Side-chain preferences of a nanobody designed against an alphaproteobacterial glutaredoxin

The target, a glutaredoxin from Alphaproteobacteria, has the sequence: MTDIKTAIKDLITTNDVVVYMRGTPNAPRCGFSATVVEIMKRVGAPYTAVNADENHDHWEALAEINDWPTMPQIFVKGEFIGGCDILREMYQSGELEQLLHDKGVTHTHGGHDHGHGGGCCGGH

The starting binder, a nanobody of 115 residues, has the sequence: QLQLVESGGGLVQAGGSMRLSCAASRNTPNYVLGWHRQAPGKQRELVAKIRLTFEYYADSVKGRFTISRDNTKNTVYLQMNSLKVEDTAVYYCAAESPATRTYYWGQGTQVTVSS

The site spans a target strand (E79 to G82), a loop (D67 to P69) and neighbouring helices. In the starting model, the binder's CDR1 meets target N66 and the strand, CDR2 lies across the strand and helical residues between M90 and K103, and CDR3 rests on target W68. Residues are numbered sequentially, without an antibody scheme. Each mutant is compared with the parent, meaning the best design at that point. All structures, and all gains or losses in binding, are computational estimates rather than measurements.

Introduced together into the binder, N27M and F54R give a lower predicted affinity. In the parent, N27 of CDR1 grazes target I65 and N66, while F54 of CDR2 lies against target E95 and Q98. The mutant cannot be placed reliably on the target. Losing the aromatic packing may matter, but the two edits cannot be separated.

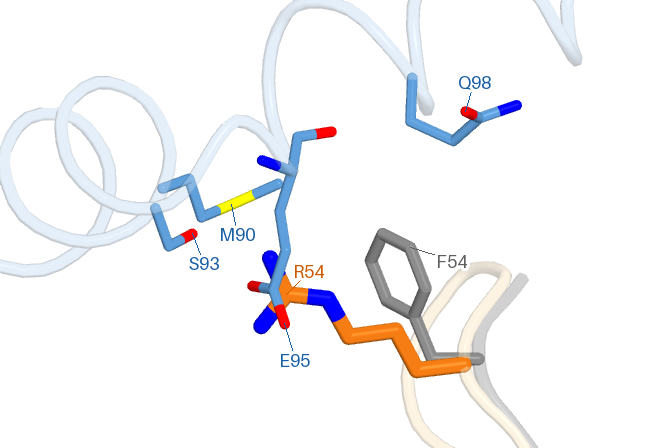
F54R is overlaid on the parent's pose, with the old side chain gray, the new one orange and target M90, S93, E95 and Q98 blue. These views use one predicted model apiece and draw its polar contacts as dashes; a bond that most other predictions lack is treated as absent in the text.

In terms of binding, the P98V mutant is predicted to be impaired. Binder P98, in CDR3, rests on target W68, and no dependable pose emerges with valine. Valine gives up proline's backbone restraint while adding little reach, which may be a poor exchange.

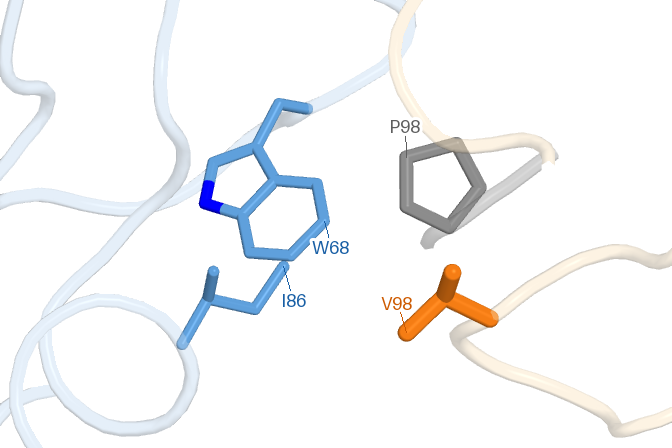
P98V is shown with target W68 and I86.

If the binder is edited by R51H, it is expected to bind the target less strongly. R51 of CDR2 forms a salt bridge with target E95, whereas the mutant's placement is uncertain. Histidine is shorter and mostly uncharged, so it probably cannot reach polar partners as arginine does.

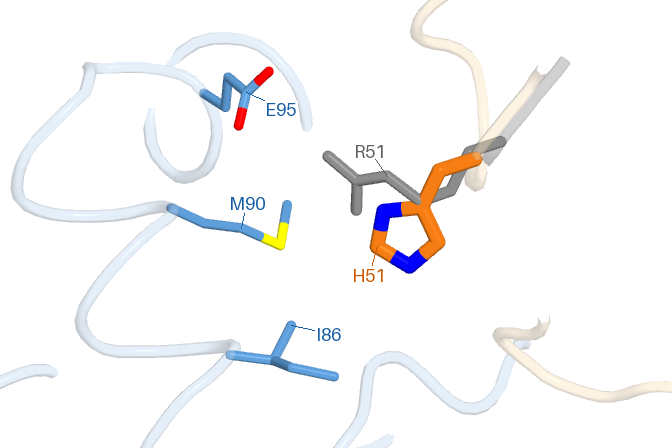
R51H is shown with target I86, M90 and E95.

In the P98N mutant, the modelled interaction with the target is weakened. A small polar amide replaces the proline ring that lies on target W68. No reliable pose is available, but asparagine is plausibly a poor partner for this largely nonpolar surface.

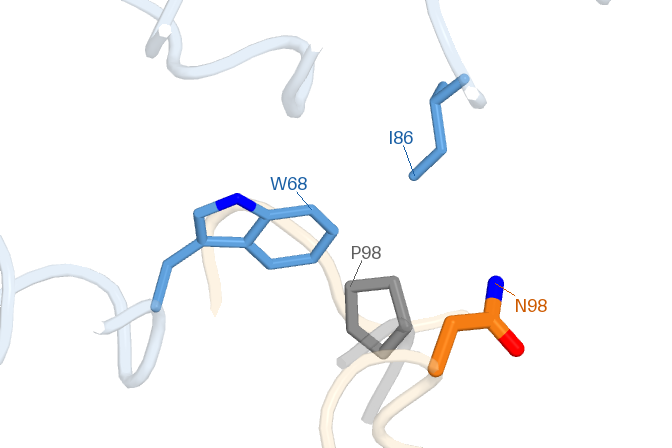
P98N is overlaid on the parent's pose beside target W68 and I86.

Predicted binding deteriorates after the paired CDR1 edits P29D and Y31R. Binder P29 sits against target N66 and F80, and binder Y31 only brushes target D67. The mutant has no well-defined pose. A carboxylate beside target F80 could be costly, although either edit may be responsible.

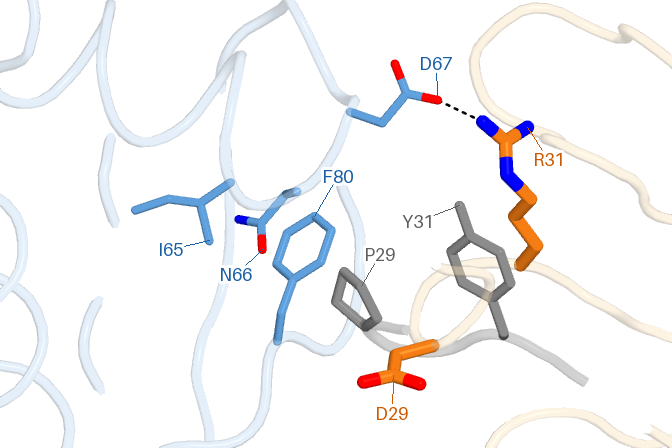
P29D and Y31R are shown with target I65, N66, D67 and F80.

Combining N27F with F54R compromises the computed affinity. The edits replace the residue that skims target I65 and N66 and the ring that covers target E95 and Q98, and the new contacts are unresolved. Both mutants carrying F54R fare worse, but both also alter binder N27, so the arginine alone cannot be blamed.

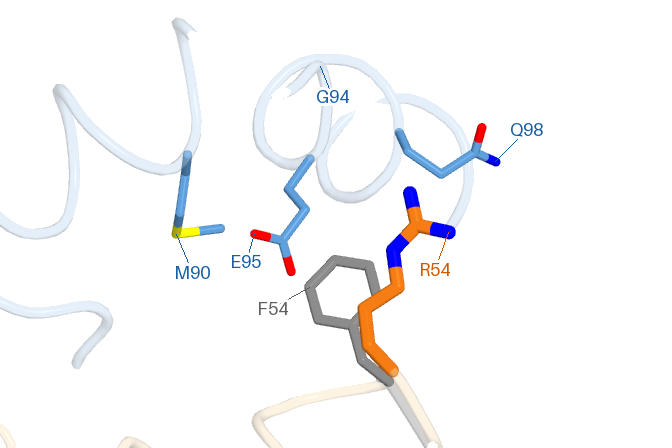
F54R is shown with target M90, G94, E95 and Q98.

As a binder, the P29M mutant is predicted to be poorer than the parent. Proline fits against target N66 and F80, while methionine yields no trustworthy arrangement. Both are nonpolar, which suggests that proline's compact shape or its stiffening of CDR1 is what counts.

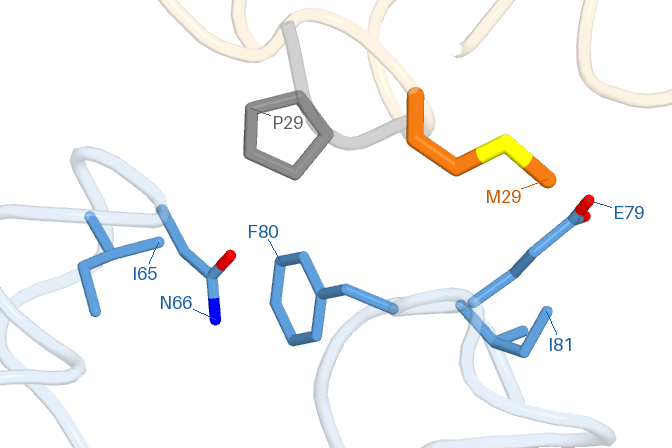
P29M is shown with target I65, N66, E79, F80 and I81.

Edited by L52F and S97F, the binder is expected to hold the target less tightly. L52 of CDR2 nestles among target E79, I81, M90 and L99, whereas S97 of CDR3 has no persistent contact. A phenyl ring may crowd the leucine's niche, but the mutant's pose is uncertain and neither edit is tested alone.

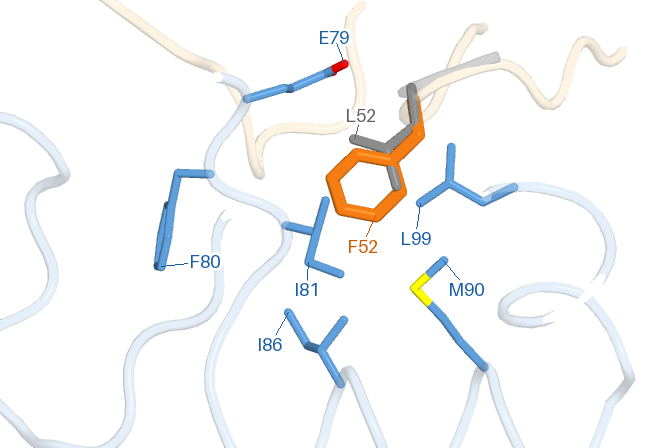
L52F is shown with target E79, F80, I81, I86, M90 and L99.

In the N27I mutant, the computed interaction is weaker. Binder N27 makes only glancing contact with target I65 and N66, and the mutant cannot be positioned with confidence, so the contacts explain little. A polar amide may suit this edge of the site better than a branched hydrocarbon.

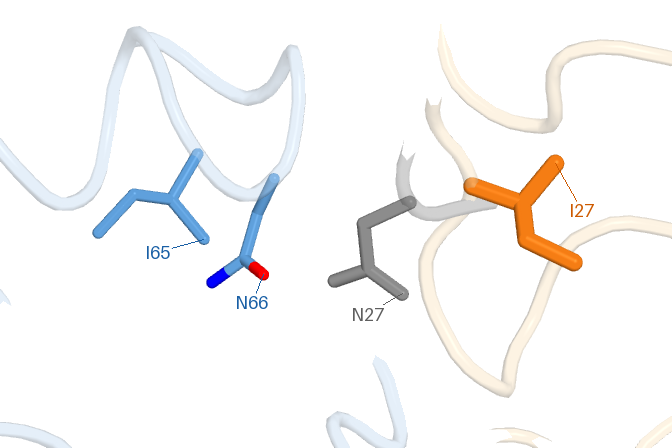
N27I is overlaid on the parent's pose beside target I65 and N66.

After R26Y and R51S, predicted binding deteriorates sharply. R26 of CDR1 lightly touches target D67, and binder R51 pairs with target E95. The mutant has no credible pose. Removing two positive charges that face acidic residues is a plausible cause, though their shares are unknown. The starting design remains the parent.

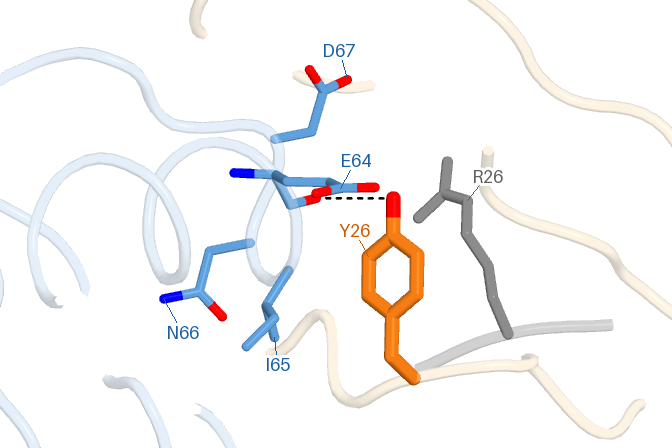
R26Y is shown with target E64, I65, N66 and D67.

Introduced into the binder, P98L gives an improved predicted affinity. Leucine lies on target W68 as proline does, but the surrounding contacts shift. Binder N30 gives up its packing and backbone hydrogen bond at target I81 and comes against W68. Binder R51 trades its salt bridge with target E95 for a hydrogen bond to the I81 backbone. Since valine and asparagine both fare worse, the position seems to reward a nonpolar side chain with longer reach. P98L is carried forward.

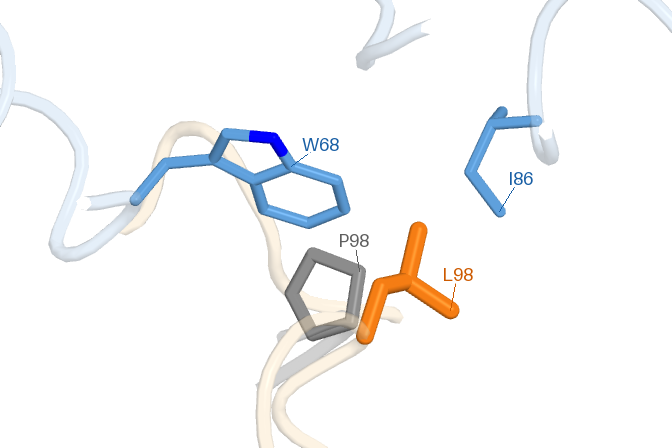
P98L is shown with target W68 and I86.

In modelled binding, the T53I mutant improves on this new parent. T53 of CDR2 touches target D102 and hydrogen bonds to it, while isoleucine forgoes that bond and lies along target Q98, L99 and D102. Elsewhere, binder Y31 gains a hydrogen bond to target D67 and binder L98 reaches target I86, although binder F54 loses contact with target L99. Broader packing on the helix appears to outweigh the lost polar bond, and T53I joins P98L in the parent.

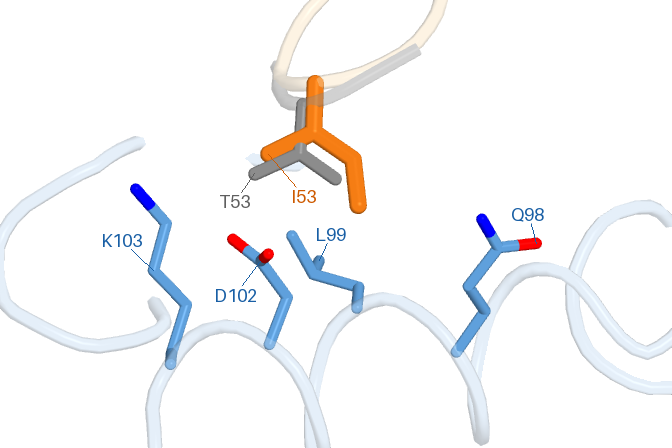
T53I is shown with target Q98, L99, D102 and K103.

If the parent is edited by L52I, it is expected to bind less strongly. Binder L52 contacts target E79, I81 and M90, and isoleucine keeps the strand contacts but loses M90. As the two residues are isomers, shape is the likely cause: leucine branches farther from the backbone and may better span the gap between strand and helix.

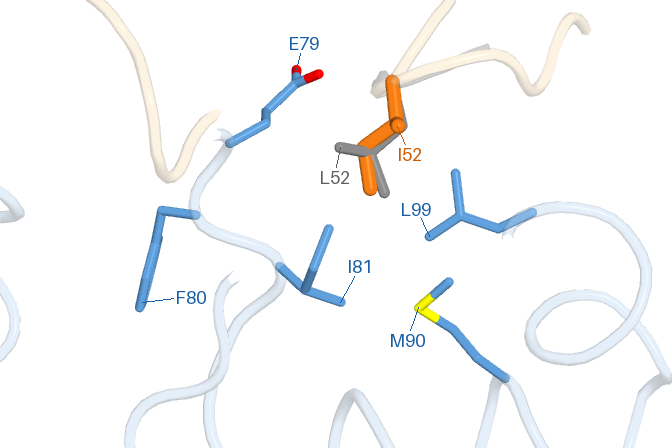
L52I is shown with target E79, F80, I81, M90 and L99.

In the N30F mutant, the predicted interaction is greatly weakened. In the parent, N30 of CDR1 hydrogen bonds to the backbone of target N66 and D67 and sits against target W68 and F80. The mutant finds no convincing pose. A phenyl ring cannot make those bonds and is probably too large for the space, despite its aromatic neighbours.

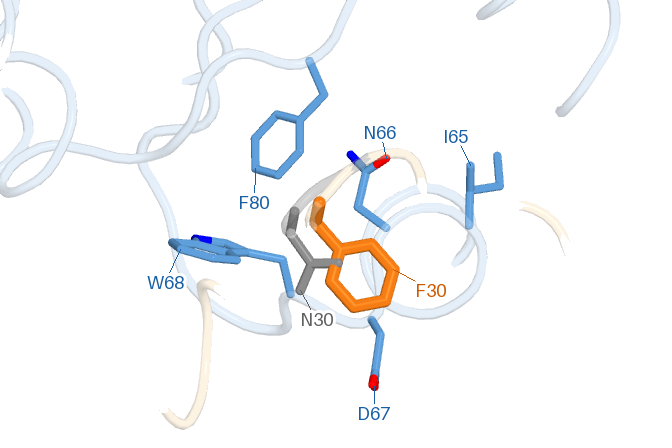
N30F is shown with target I65, N66, D67, W68 and F80.

Computed binding declines after P29L. Proline's packing on target N66 and F80 gives way to marginal contact with target E79 and F80. Binder N71, in the framework, gains a hydrogen bond to target E79, but binder Y31 loses its bond to target D67. As with methionine, a larger and more flexible side chain seems unable to reproduce proline's fit.

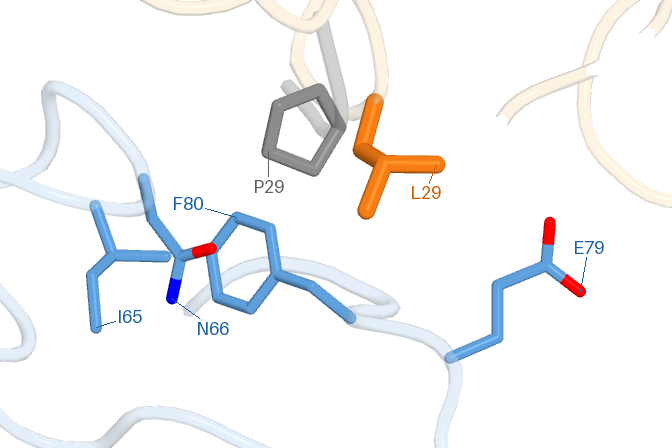
P29L is shown with target I65, N66, E79 and F80.

Together, Y31K and I53Y give a severely compromised predicted affinity. They remove the tyrosine that hydrogen bonds to target D67 and the isoleucine that lies on target Q98, L99 and D102, and the resulting pose is unresolved. Tyrosine may be too bulky against the helix, but the lysine could also contribute.

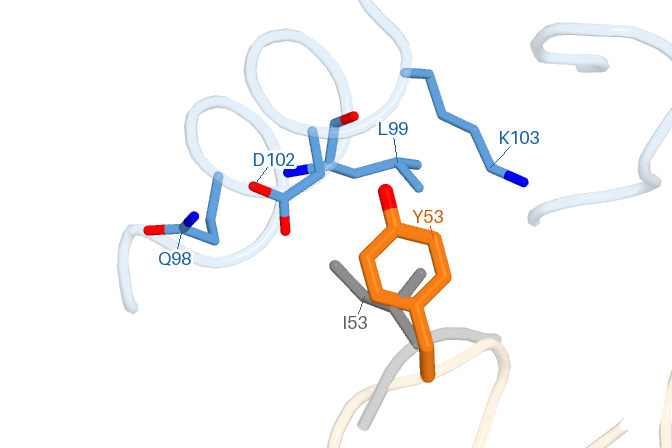
I53Y is shown with target Q98, L99, D102 and K103.

In terms of binding, the N27K mutant is predicted to be impaired. In the current parent, binder N27 hydrogen bonds to the backbone of target I65, whereas lysine makes no lasting contact. Taken with N27I, this suggests that a short amide suits the position better than either a hydrocarbon or a long charged chain.

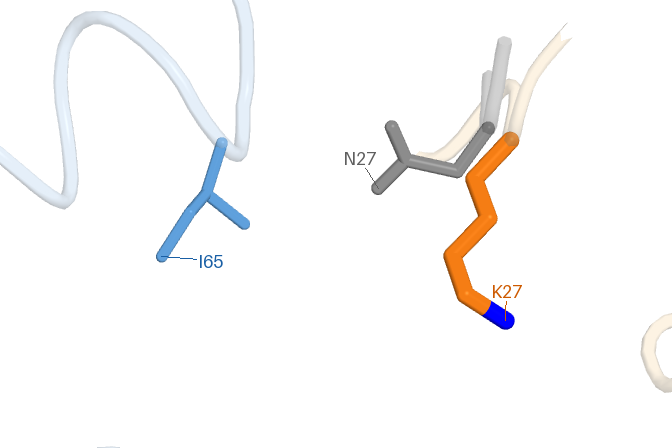
N27K is shown with target I65.

Edited by Y56D and A99R, the binder is expected to bind more strongly. Position 56 of CDR2 has no stable contact with the target before or after. In CDR3, A99 touches only target W68, while arginine lies against W68 and P69, forms a salt bridge with target D67 and hydrogen bonds to its backbone. Binder Y31 loses its bond to D67, and binder N30 no longer touches target F80. The contacts point to A99R as the source of the gain, but no mutant isolates it. Both edits are kept.

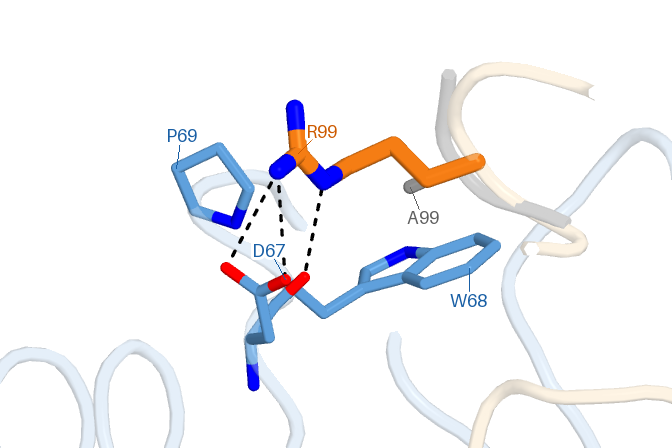
A99R is shown with target D67, W68 and P69.

The best design overall carries T53I, Y56D, P98L and A99R, and is predicted to bind far better than the start. Its sequence is: QLQLVESGGGLVQAGGSMRLSCAASRNTPNYVLGWHRQAPGKQRELVAKIRLIFEDYADSVKGRFTISRDNTKNTVYLQMNSLKVEDTAVYYCAAESLRTRTYYWGQGTQVTVSS

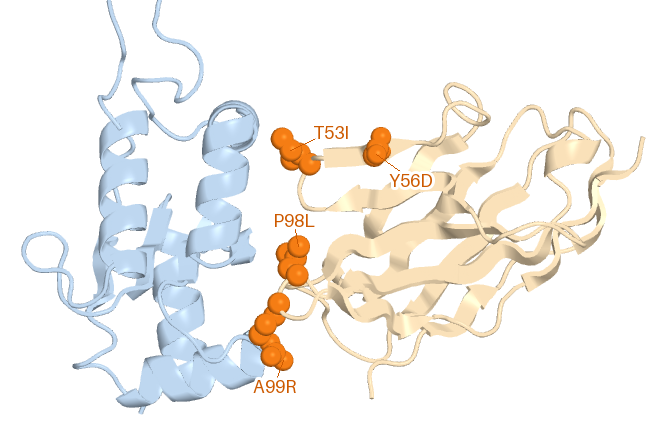
The final complex is shown with the target pale blue, the binder pale orange and the side chains that differ from the start as orange spheres.

The final interface is modelled with confidence, and the predictions favor closely fitted nonpolar side chains across its strand and helices. Binder L52 lies among target E79, I81, M90 and L99, binder I53 follows the helix at target Q98, L99 and D102, and binder F54 covers target M90, E95, Q98 and L99. Binder position 98 is best served by leucine, which spans target W68 and I86, and position 29 by a compact proline against target N66 and F80.

Around this packing, the predictions favor polar groups that reach the target's backbone and acidic side chains. Asparagine is preferred at binder positions 27 and 30, with N30 bonding to the backbone of target N66. Arginine is preferred at position 51, where it bonds to the backbone of target I81. Binder R99, introduced alongside D56, engages the target loop from D67 to P69, and binder R101, which is never varied, pairs with target E89.

The predictions disfavor replacing binder P29 with longer chains, exchanging the CDR1 amides for hydrophobic groups or N27 for lysine, shortening R51, moving the branch point of L52, and placing valine or asparagine at position 98. Aromatic rings at binder positions 52 and 53 and arginine at 54 also look unpromising, although that evidence comes only from paired edits. Added hydrophobicity is predicted to help against this target only where the side chain's shape suits the surface beneath it.